Designing an antibody against a copper amine oxidase-like N-terminal domain

The target is a copper amine oxidase-like N-terminal domain-containing protein from a Bacillota bacterium; the sequence used may be one domain of it. The binder is an antibody Fv, one heavy-chain and one light-chain variable domain. Structures and binding effects alike are computational inferences here, not laboratory observations. Residues are numbered sequentially along each chain.

Target sequence: MGVSLTAATKKLFVPARAAFEAKGAAVSFDAADPKNPVLVARKGATEIRVPINTNLAYVNGTAVELDGVAVFTGSGTTYVPQSAVDLIA

Starting design: VH: DVQLVESGGGLVQPGGSLRLSCTVSGISISNRGFTWVRQAPGKGLEYIGYIRNSEFIEYADSVKGRFTISKDTSKNTVYLQMNSLRAEDTAVYYCARDHYYSGALGLWGQGTLVTVSS VL: DIQMTQSPSTLSASVGDRVTITCQSSQNLRDNSFLSWYQQKPGKAPKLLIYWAKYLESGVPSRFSGSGSGTEFTLTISSLQPDDFATYYCAGRYEGSPMTFGQGTKLEIK

Backbone model:
Amino acid sequence: MGVSLTAATKKLFVPARAAFEAKGAAVSFDAADPKNPVLVARKGATEIRVPINTNLAYVNGTAVELDGVAVFTGSGTTYVPQSAVDLIA
Amino acid sequence: DVQLVESGGGLVQPGGSLRLSCTVSGISISNRGFTWVRQAPGKGLEYIGYIRNSEFIEYADSVKGRFTISKDTSKNTVYLQMNSLRAEDTAVYYCARDHYYSGALGLWGQGTLVTVSS
Amino acid sequence: DIQMTQSPSTLSASVGDRVTITCQSSQNLRDNSFLSWYQQKPGKAPKLLIYWAKYLESGVPSRFSGSGSGTEFTLTISSLQPDDFATYYCAGRYEGSPMTFGQGTKLEIK
Repeated sequence: MGVSLTAATKKLFVPARAAFEAKGAAVSFDAADPKNPVLVARKGATEIRVPINTNLAYVNGTAVELDGVAVFTGSGTTYVPQSAVDLIA
Repeated sequence: DVQLVESGGGLVQPGGSLRLSCTVSGISISNRGFTWVRQAPGKGLEYIGYIRNSEFIEYADSVKGRFTISKDTSKNTVYLQMNSLRAEDTAVYYCARDHYYSGALGLWGQGTLVTVSS
Repeated sequence: DIQMTQSPSTLSASVGDRVTITCQSSQNLRDNSFLSWYQQKPGKAPKLLIYWAKYLESGVPSRFSGSGSGTEFTLTISSLQPDDFATYYCAGRYEGSPMTFGQGTKLEIK
């Protein structure tokens, strides 16, 4: 076991790839600007873009404020607020 | 200019404890990621652990349960509390600031030496 | 946990040479290639050179480049300069595993 999260992150943040894939979305990263990478989740006609280190998501280009900041951790896992995952139907 | 300065290293007996400090100037440590890395004499680099805030703290298996990472934002300082020290913990200990966008270790302190010897 | 294996362990070269250092991971690091390269001189802290396998850190000379994906990654110095004699480390991470460094490659003057 390499990494453990604190109890405070349990409800508000989820491992992004696993959570989006569980809803049937394909996950990738857009690092065309490597200092501003964007997590991208796609399912059908829906595209969610979550810029890392922001509290924003874009649903097919429309901005939505999240209740937390998407982060990288030392384990290489991207965590997003559950509210970002909930944007997938 | 952003600088990281480690302190608190020294000689300690096996089974003992030591607290290292990483004092940061030029930037607030609030919600920024910091990593501890150690290097035994003549050896390579070893990841020890990571802290961003109380919600995101990580440890390498080799130190889990013995080492604790914390922050004091009022002193702009990251700490490494080392307990139950062993000879194999002898190393130079570095703190580093993580890239917020890649997780790579973009800025390093100069290190502090910890020697665990009976 | 992942393991990072560097080769060669020691490399002798002359100023002006093109050198290549290889890092192999025990697991596929996925499409984002969470791999970085560091330079370390004796008595000094490491310095970041390359992140995400191929992106050059600000202030690092353009003679350094990185490539690779999945399990095999390379650091190339196109024309070796006197300042480049140092030890080089790759570092990789994989979901749920801590960052792991390669054992290092010492680049020595021939």

How does the starting design sit? In the model, its heavy-chain second loop lies against the target: Tyr50 packs on target Thr73 and Gly74, Phe56 on Leu5, Thr9, Thr73 and Tyr79, and Glu58 on Val3. Heavy-chain Tyr101, in the third loop, rests on target Lys35 and Pro37. On the light-chain side, Asp31 and Glu95 form salt bridges with target Arg17, while Arg30 brings a like charge close to it. Light-chain Phe34 packs on target Phe72, Trp52 on Phe29 and Ala31, and Tyr51 on Pro34. This is the first current lead.

1. Is binding better after light-chain aspartate 31 to leucine, or not? Asp31 sits in the first light-chain loop, where it forms a salt bridge with target Arg17. Not better: binding is predicted to be worse, and the current lead stays. The variant has no reliable modelled pose, so new contacts can't be read. A likely reason is charge, since leucine cannot pair with an arginine.

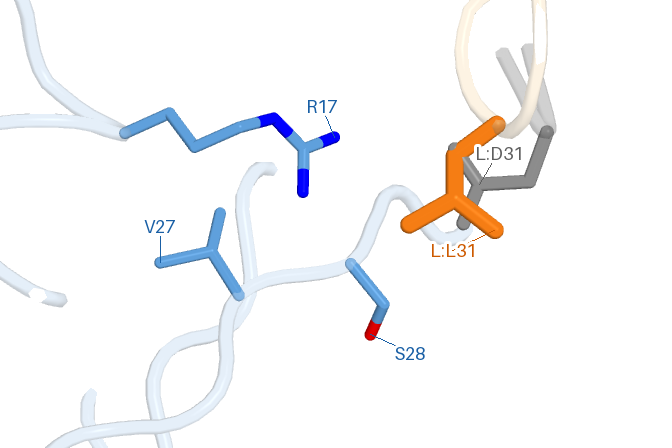
Light-chain aspartate 31 to leucine, with the variant laid onto the earlier design's pose, near target Arg17, Val27 and Ser28; the old side chain is gray, the new one orange and the target's residues blue. These views use one predicted model apiece and draw its polar contacts as dashes; the text counts only contacts that most of the models share.

2. Should I expect heavy-chain glutamate 58 to aspartate to boost binding? Glu58, in the second heavy-chain loop, packs on target Val3. No, expect no real change; the prediction is about level, and the current lead stays. Asp58 makes only slight contact with target Ser75. The substitution keeps the negative charge and shortens the side chain, which may be why so little changes.

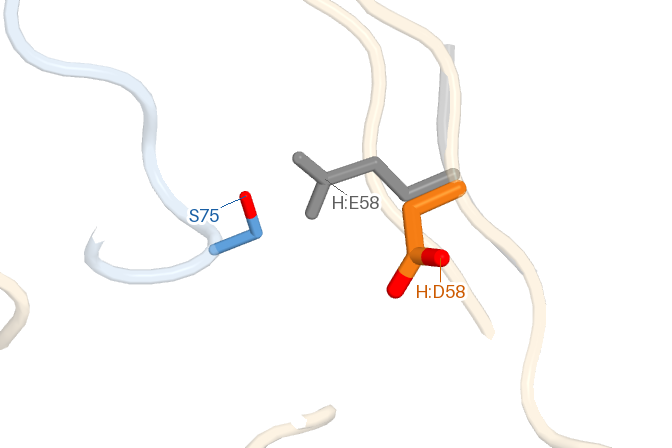
Heavy-chain glutamate 58 to aspartate, with the old binder laid onto the new pose, near target Ser75.

3. Is the effect on affinity positive, negative or null when heavy-chain phenylalanine 56 to tyrosine is joined by light-chain tyrosine 94 to lysine? Phe56 packs on target Leu5, Thr9, Thr73 and Tyr79, whereas Tyr94, in the third light-chain loop, only brushes Ser75. Negative: affinity is predicted to be worse, and neither substitution is kept. No dependable pose shows what the new residues do. Tyrosine's added hydroxyl may suit the partly greasy surroundings of Phe56 less well, but the lysine could equally be to blame.

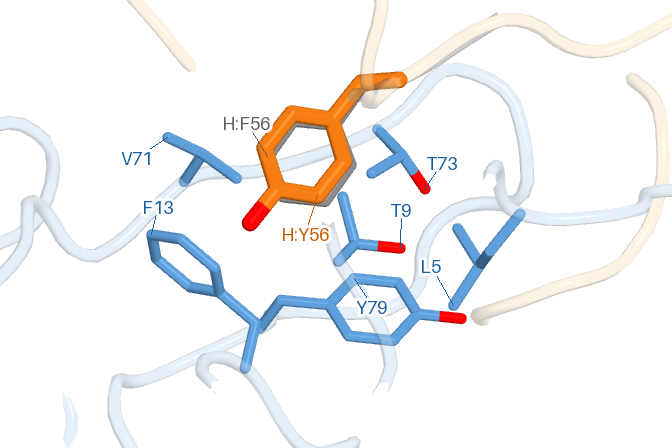
Heavy-chain phenylalanine 56 to tyrosine, with the variant laid onto the earlier design's pose, near target Leu5, Thr9, Phe13, Val71, Thr73 and Tyr79.

4. Is binding better after three substitutions together, heavy-chain arginine 52 to threonine, light-chain asparagine 32 to arginine and light-chain glycine 96 to leucine? Arg52 lightly touches target Asn53 and Val71, Asn32 packs on Phe29, and Gly96 grazes Val3, Ser75 and Thr77. No, it is predicted to be worse, and the current lead stays. The modelled pose is too uncertain to give new contacts. One candidate reason is the arginine at 32, which adds positive charge on the side of the interface where target Arg17 lies, though the three changes can't be separated.

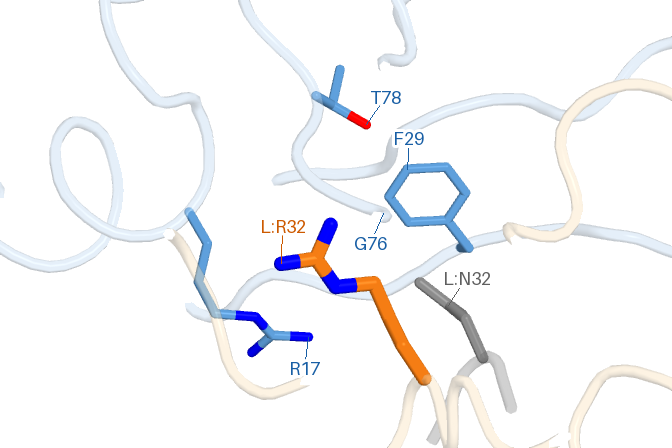
Light-chain asparagine 32 to arginine, near target Arg17, Phe29, Gly76 and Thr78.

5. Should I expect heavy-chain tyrosine 100 to aspartate to boost binding? Tyr100 is in the third heavy-chain loop and has only slight contact with target Lys35. Yes, a large boost is predicted, and this variant becomes the current lead. The backbone of Asp100 now hydrogen-bonds to target Asn53, while heavy-chain Phe56 no longer packs on Leu5. A small acidic side chain probably suits this polar spot near a lysine better than a bulky ring.

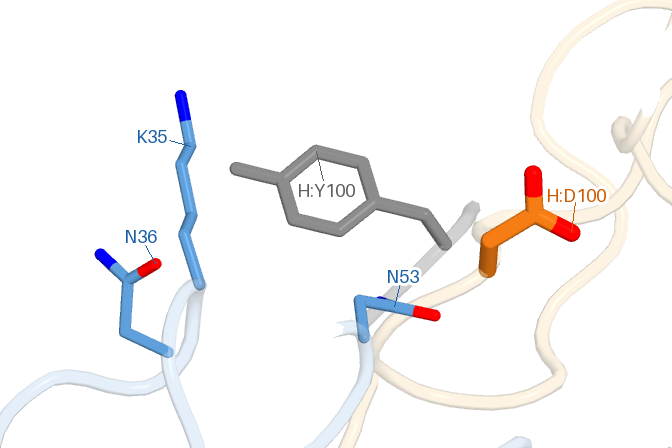
Heavy-chain tyrosine 100 to aspartate, near target Lys35, Asn36 and Asn53.

6. Is the effect on affinity positive, negative or null for light-chain tyrosine 55 to asparagine with light-chain methionine 99 to proline? The side chain of Tyr55, in the second loop, hydrogen-bonds to the backbone of target Ala31 and packs on Pro34; Met99, in the third, lightly touches Gly74. Positive: affinity is predicted to improve, and both substitutions are carried forward. Asn55 still packs on Pro34, and Pro99 lightly touches Gly74 and Ser75. Light-chain Gly96 gains a backbone-to-backbone hydrogen bond with Ser75 and Arg93 now packs on Phe72, but Asp31 loses its salt bridge with Arg17. With gains and losses mixed, the contacts don't settle the reason or say which substitution matters.

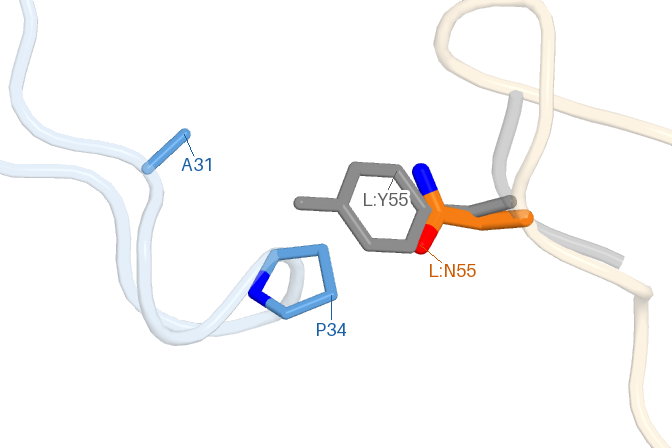
Light-chain tyrosine 55 to asparagine, near target Ala31 and Pro34.

7. Is binding better after light-chain arginine 30 to tryptophan, arginine 93 to leucine and glutamate 95 to aspartate, or not? In the current lead Arg30 has no steady contact, Arg93 packs on target Phe72, Ser75 and Gly76, and Glu95 packs on Arg17, Gly76 and Thr77 and forms a salt bridge with Arg17. Better, yes, by prediction, and all three substitutions join the current lead. Trp30 still has no steady contact, Leu93 only skims Gly74, Ser75 and Gly76, and Asp95 trades the salt bridge for a hydrogen bond to Thr77. Removing two positive charges from the side facing Arg17 may help, but the shared result can't be divided among the three.

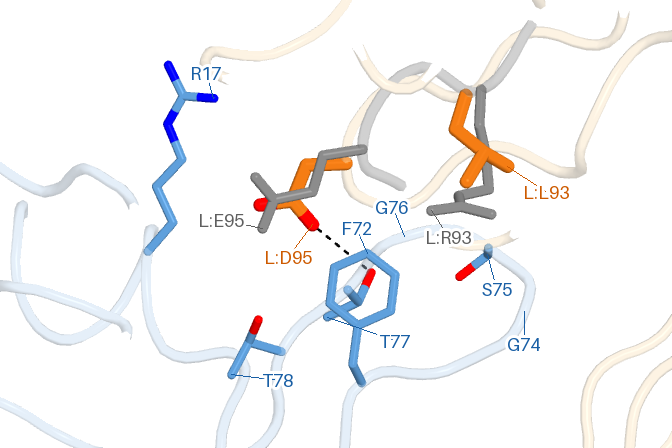
Light-chain glutamate 95 to aspartate and arginine 93 to leucine, near target Arg17, Phe72, Gly74, Ser75, Gly76, Thr77 and Thr78.

8. Should I expect light-chain aspartate 95 to serine, together with light-chain serine 97 to glycine, to boost binding? Asp95 hydrogen-bonds to target Thr77, and Ser97 makes slight contact with Ser75. No, expect a decline; the pair is predicted to be worse and is dropped. Ser95 and Gly97 both just graze Ser75, and the backbone bond from light-chain Gly96 to Thr77 disappears too. The loss of the bonds to Thr77 is a plausible reason, without showing which substitution causes it.

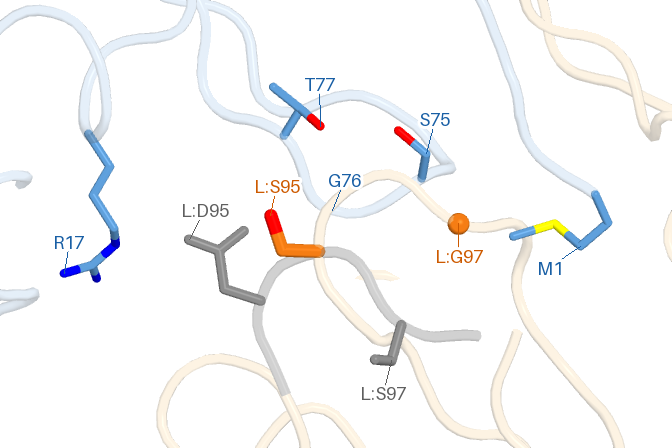
Light-chain aspartate 95 to serine and serine 97 to glycine, near target Met1, Arg17, Ser75, Gly76 and Thr77.

9. Is the effect of heavy-chain aspartate 100 to phenylalanine on affinity positive, negative or null? The backbone of Asp100 hydrogen-bonds to target Asn53. Negative, and strongly so by prediction; the current lead keeps its aspartate. Phe100 packs on target Lys35 instead, and neighbouring heavy-chain Tyr101 leaves Pro34 and Lys35 for Ile52 and Asn53. The large, uncharged ring probably displaces its neighbour, in keeping with the poorer showing of tyrosine here.

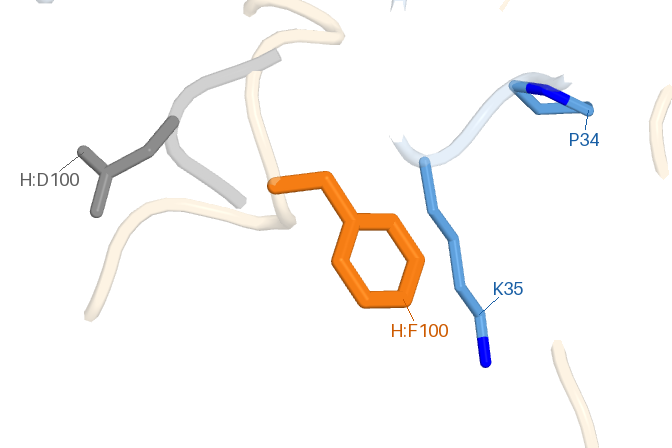
Heavy-chain aspartate 100 to phenylalanine, with the old binder laid onto the new pose, near target Pro34 and Lys35.

10. Is binding better after light-chain serine 97 to leucine, or not? Ser97 has only a slight contact with target Ser75. Not better; it is predicted to be about unchanged, so the current lead stays. Leu97 touches Ser75 just as lightly, although light-chain Trp30 now reaches Gly76. A side chain this marginal to the interface probably has little to gain or lose.

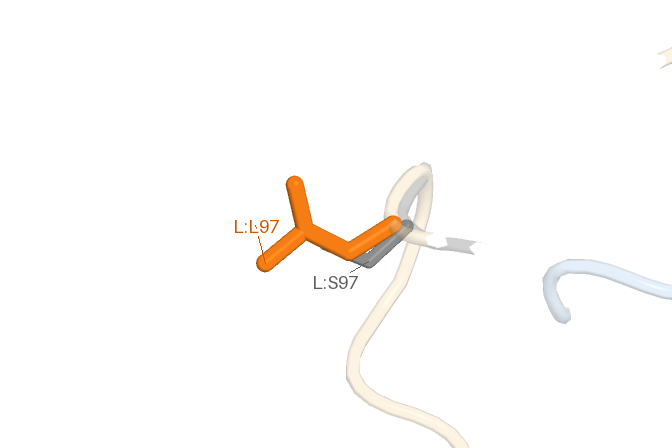
Light-chain serine 97 to leucine, with no target residue close enough to be drawn.

11. Should I expect a boost from heavy-chain glutamate 58 to asparagine, light-chain asparagine 32 to valine and light-chain glycine 96 to leucine? In the current lead the side chain of Glu58 hydrogen-bonds to target Thr73 and Ser75, Asn32 packs on Phe29, and the backbone of Gly96 bonds to Ser75 and Thr77. No, expect a decline; the combination is predicted to be worse and is not kept. Asn58 merely packs on Ser75, Val32 still packs on Phe29, and Leu96 packs on Pro15 while keeping only the bond to Thr77. The lost hydrogen bonds at 58 and 96 may both contribute.

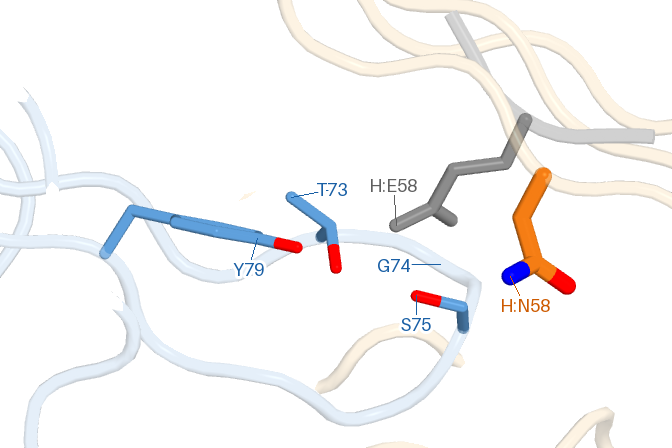
Heavy-chain glutamate 58 to asparagine, near target Thr73, Gly74, Ser75 and Tyr79.

12. Is the effect on affinity positive, negative or null for heavy-chain arginine 52 to asparagine, light-chain leucine 93 to phenylalanine and light-chain aspartate 95 to tyrosine? Arg52 hydrogen-bonds to target Asn53 and packs on Val71, Leu93 skims Gly74, Ser75 and Gly76, and Asp95 hydrogen-bonds to Thr77. Negative: affinity is predicted to fall far, and the current lead stays. The model offers no trustworthy pose for the variant. Two added rings may crowd the light-chain loop, but the shorter residue at 52 could also be at fault.

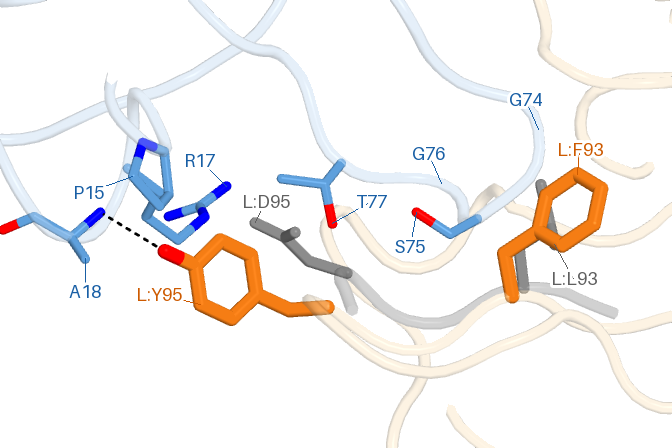
Light-chain aspartate 95 to tyrosine and leucine 93 to phenylalanine, near target Pro15, Arg17, Ala18, Gly74, Ser75, Gly76 and Thr77.

13. Is binding better after heavy-chain glutamate 58 to glutamine, or not? Glu58 packs on target Thr73 and hydrogen-bonds to Thr73 and Ser75, including the backbone of Ser75. Not; it is predicted to be far worse, and glutamate stays. Gln58 keeps a hydrogen bond to Ser75 but loses its contacts with Thr73, and light-chain Asp95 loses its bond to Thr77. Glutamine is nearly the same size, so the missing negative charge is the likeliest reason.

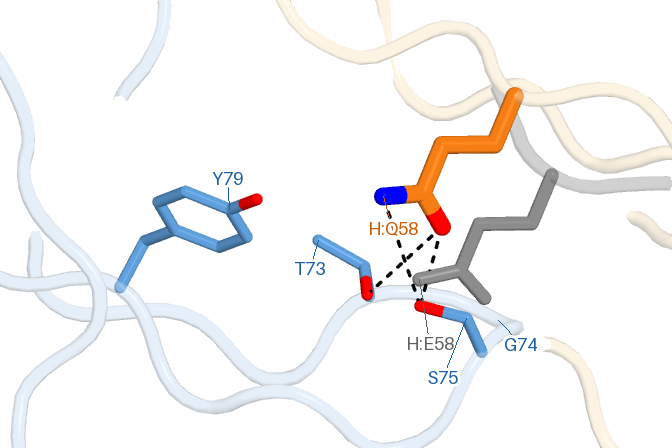
Heavy-chain glutamate 58 to glutamine, near target Thr73, Gly74, Ser75 and Tyr79.

14. Should I expect heavy-chain phenylalanine 56 to glycine, heavy-chain aspartate 100 to serine and light-chain tryptophan 30 to aspartate to boost binding? Phe56 packs on target Phe13, Val71, Thr73 and Tyr79, the backbone of Asp100 bonds to Asn53, and Trp30 has no steady contact. No, expect a steep decline by prediction; none of the three is kept. Gly56 has no steady contact, Ser100 retains the backbone bond, and Asp30 lightly touches Arg17. Losing the ring at 56 is the most visible damage, though the others may add to it.

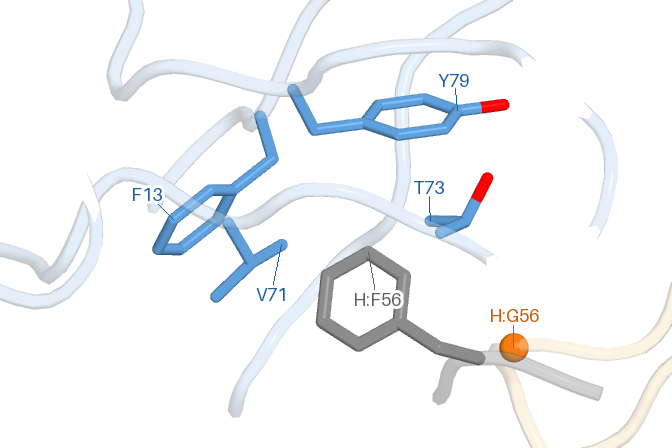
Heavy-chain phenylalanine 56 to glycine, near target Phe13, Val71, Thr73 and Tyr79.

15. Is the effect on affinity positive, negative or null for heavy-chain arginine 52 to glutamine with heavy-chain serine 102 to asparagine? Arg52 hydrogen-bonds to target Asn53 and packs on Val71; Ser102 barely meets Phe72. Negative: affinity is predicted to be worse, and the current lead stays. Gln52 still packs on Val71 but loses the bond to Asn53, Asn102 touches Phe72 no more firmly, and the whole pose shifts. The lost bond is a reasonable suspect, but the shift blurs the cause.

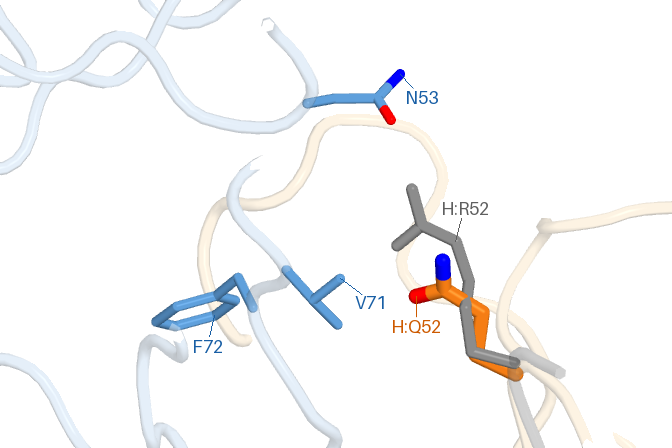
Heavy-chain arginine 52 to glutamine, near target Asn53, Val71 and Phe72.

16. Is binding better after heavy-chain tyrosine 101 to proline, light-chain aspartate 31 to glutamate and light-chain tyrosine 51 to phenylalanine? Tyr101 packs on target Pro34, Lys35 and Pro37, Asp31 lightly touches Ser28 and Phe29, and Tyr51 packs on Pro34. No, it is predicted to be far worse, and the current lead stays. Pro101 loses Pro34, Phe51 keeps it, and Glu31 gains a salt bridge with Arg17. The smaller, non-aromatic residue at 101 may cost most, since that new salt bridge doesn't rescue the variant.

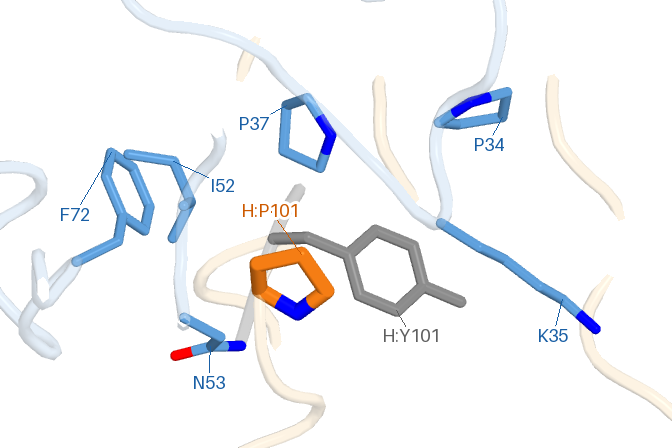
Heavy-chain tyrosine 101 to proline, near target Pro34, Lys35, Pro37, Ile52, Asn53 and Phe72.

17. Should I expect heavy-chain tyrosine 50 to arginine, heavy-chain serine 102 to histidine and light-chain phenylalanine 34 to tyrosine to boost binding? Tyr50 packs on target Thr73 and Gly74, Ser102 slightly touches Phe72, and Phe34 packs on Phe29 and Phe72. No, expect a large decline by prediction; all three are dropped. No settled pose reveals the new contacts. Swapping an aromatic ring for a charged chain at 50 is a possible cause, but the trio can't be untangled.

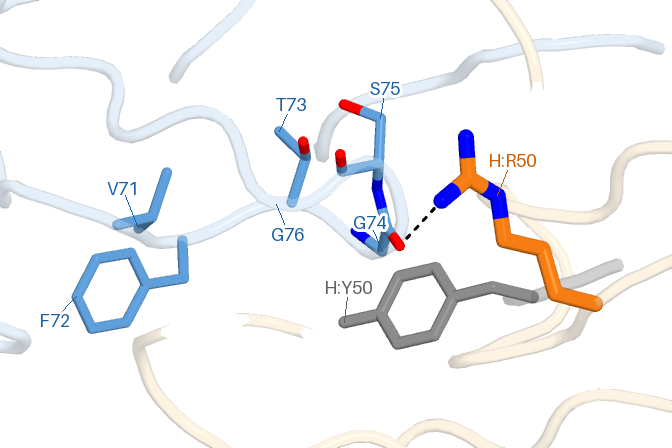
Heavy-chain tyrosine 50 to arginine, near target Val71, Phe72, Thr73, Gly74, Ser75 and Gly76.

Which design stands at the end? It is the lead set by the seventh variant, predicted to bind far better than the starting design. It carries heavy-chain Asp100 and light-chain Trp30, Asn55, Leu93, Asp95 and Pro99.

Final design: VH: DVQLVESGGGLVQPGGSLRLSCTVSGISISNRGFTWVRQAPGKGLEYIGYIRNSEFIEYADSVKGRFTISKDTSKNTVYLQMNSLRAEDTAVYYCARDHDYSGALGLWGQGTLVTVSS VL: DIQMTQSPSTLSASVGDRVTITCQSSQNLWDNSFLSWYQQKPGKAPKLLIYWAKNLESGVPSRFSGSGSGTEFTLTISSLQPDDFATYYCAGLYDGSPPTFGQGTKLEIK

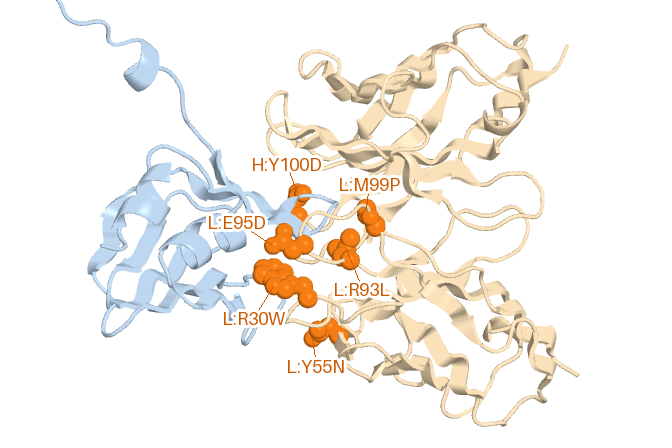
The whole final complex, with the target pale blue, the binder pale orange and the side chains that differ from the start shown as orange spheres.

What does this target want from a binder? The predictions favor an aromatic, greasy residue at heavy-chain 56, against target Phe13, Val71, Thr73 and Tyr79, and aromatic residues at heavy-chain 50 and 101, though changes at these three were only tried in company. At heavy-chain 58 they favor an acid that can hydrogen-bond to Thr73 and Ser75: glutamine alone costs a great deal, while aspartate was neutral in the starting design, before those bonds had formed. At heavy-chain 100 the clearest lesson is to choose aspartate and avoid large rings. Arginine at heavy-chain 52 looks worth keeping for Asn53 and Val71, since every replacement tried there went with weaker predicted binding, always alongside other changes.

On the light chain, the predictions favor aspartate at 95, within reach of Thr77, and glycine at 96, whose backbone bonds to Ser75 and Thr77. Phe34 and Asn32 cover Phe29, and Tyr51 and Asn55 cover Pro34. Evidence for these is softer, because none was tested alone. Position 97 seems tolerant of leucine. Near Arg17, extra positive charge looks unwise, and leucine in place of Asp31 hurt the starting design, yet the final design does without a salt bridge there.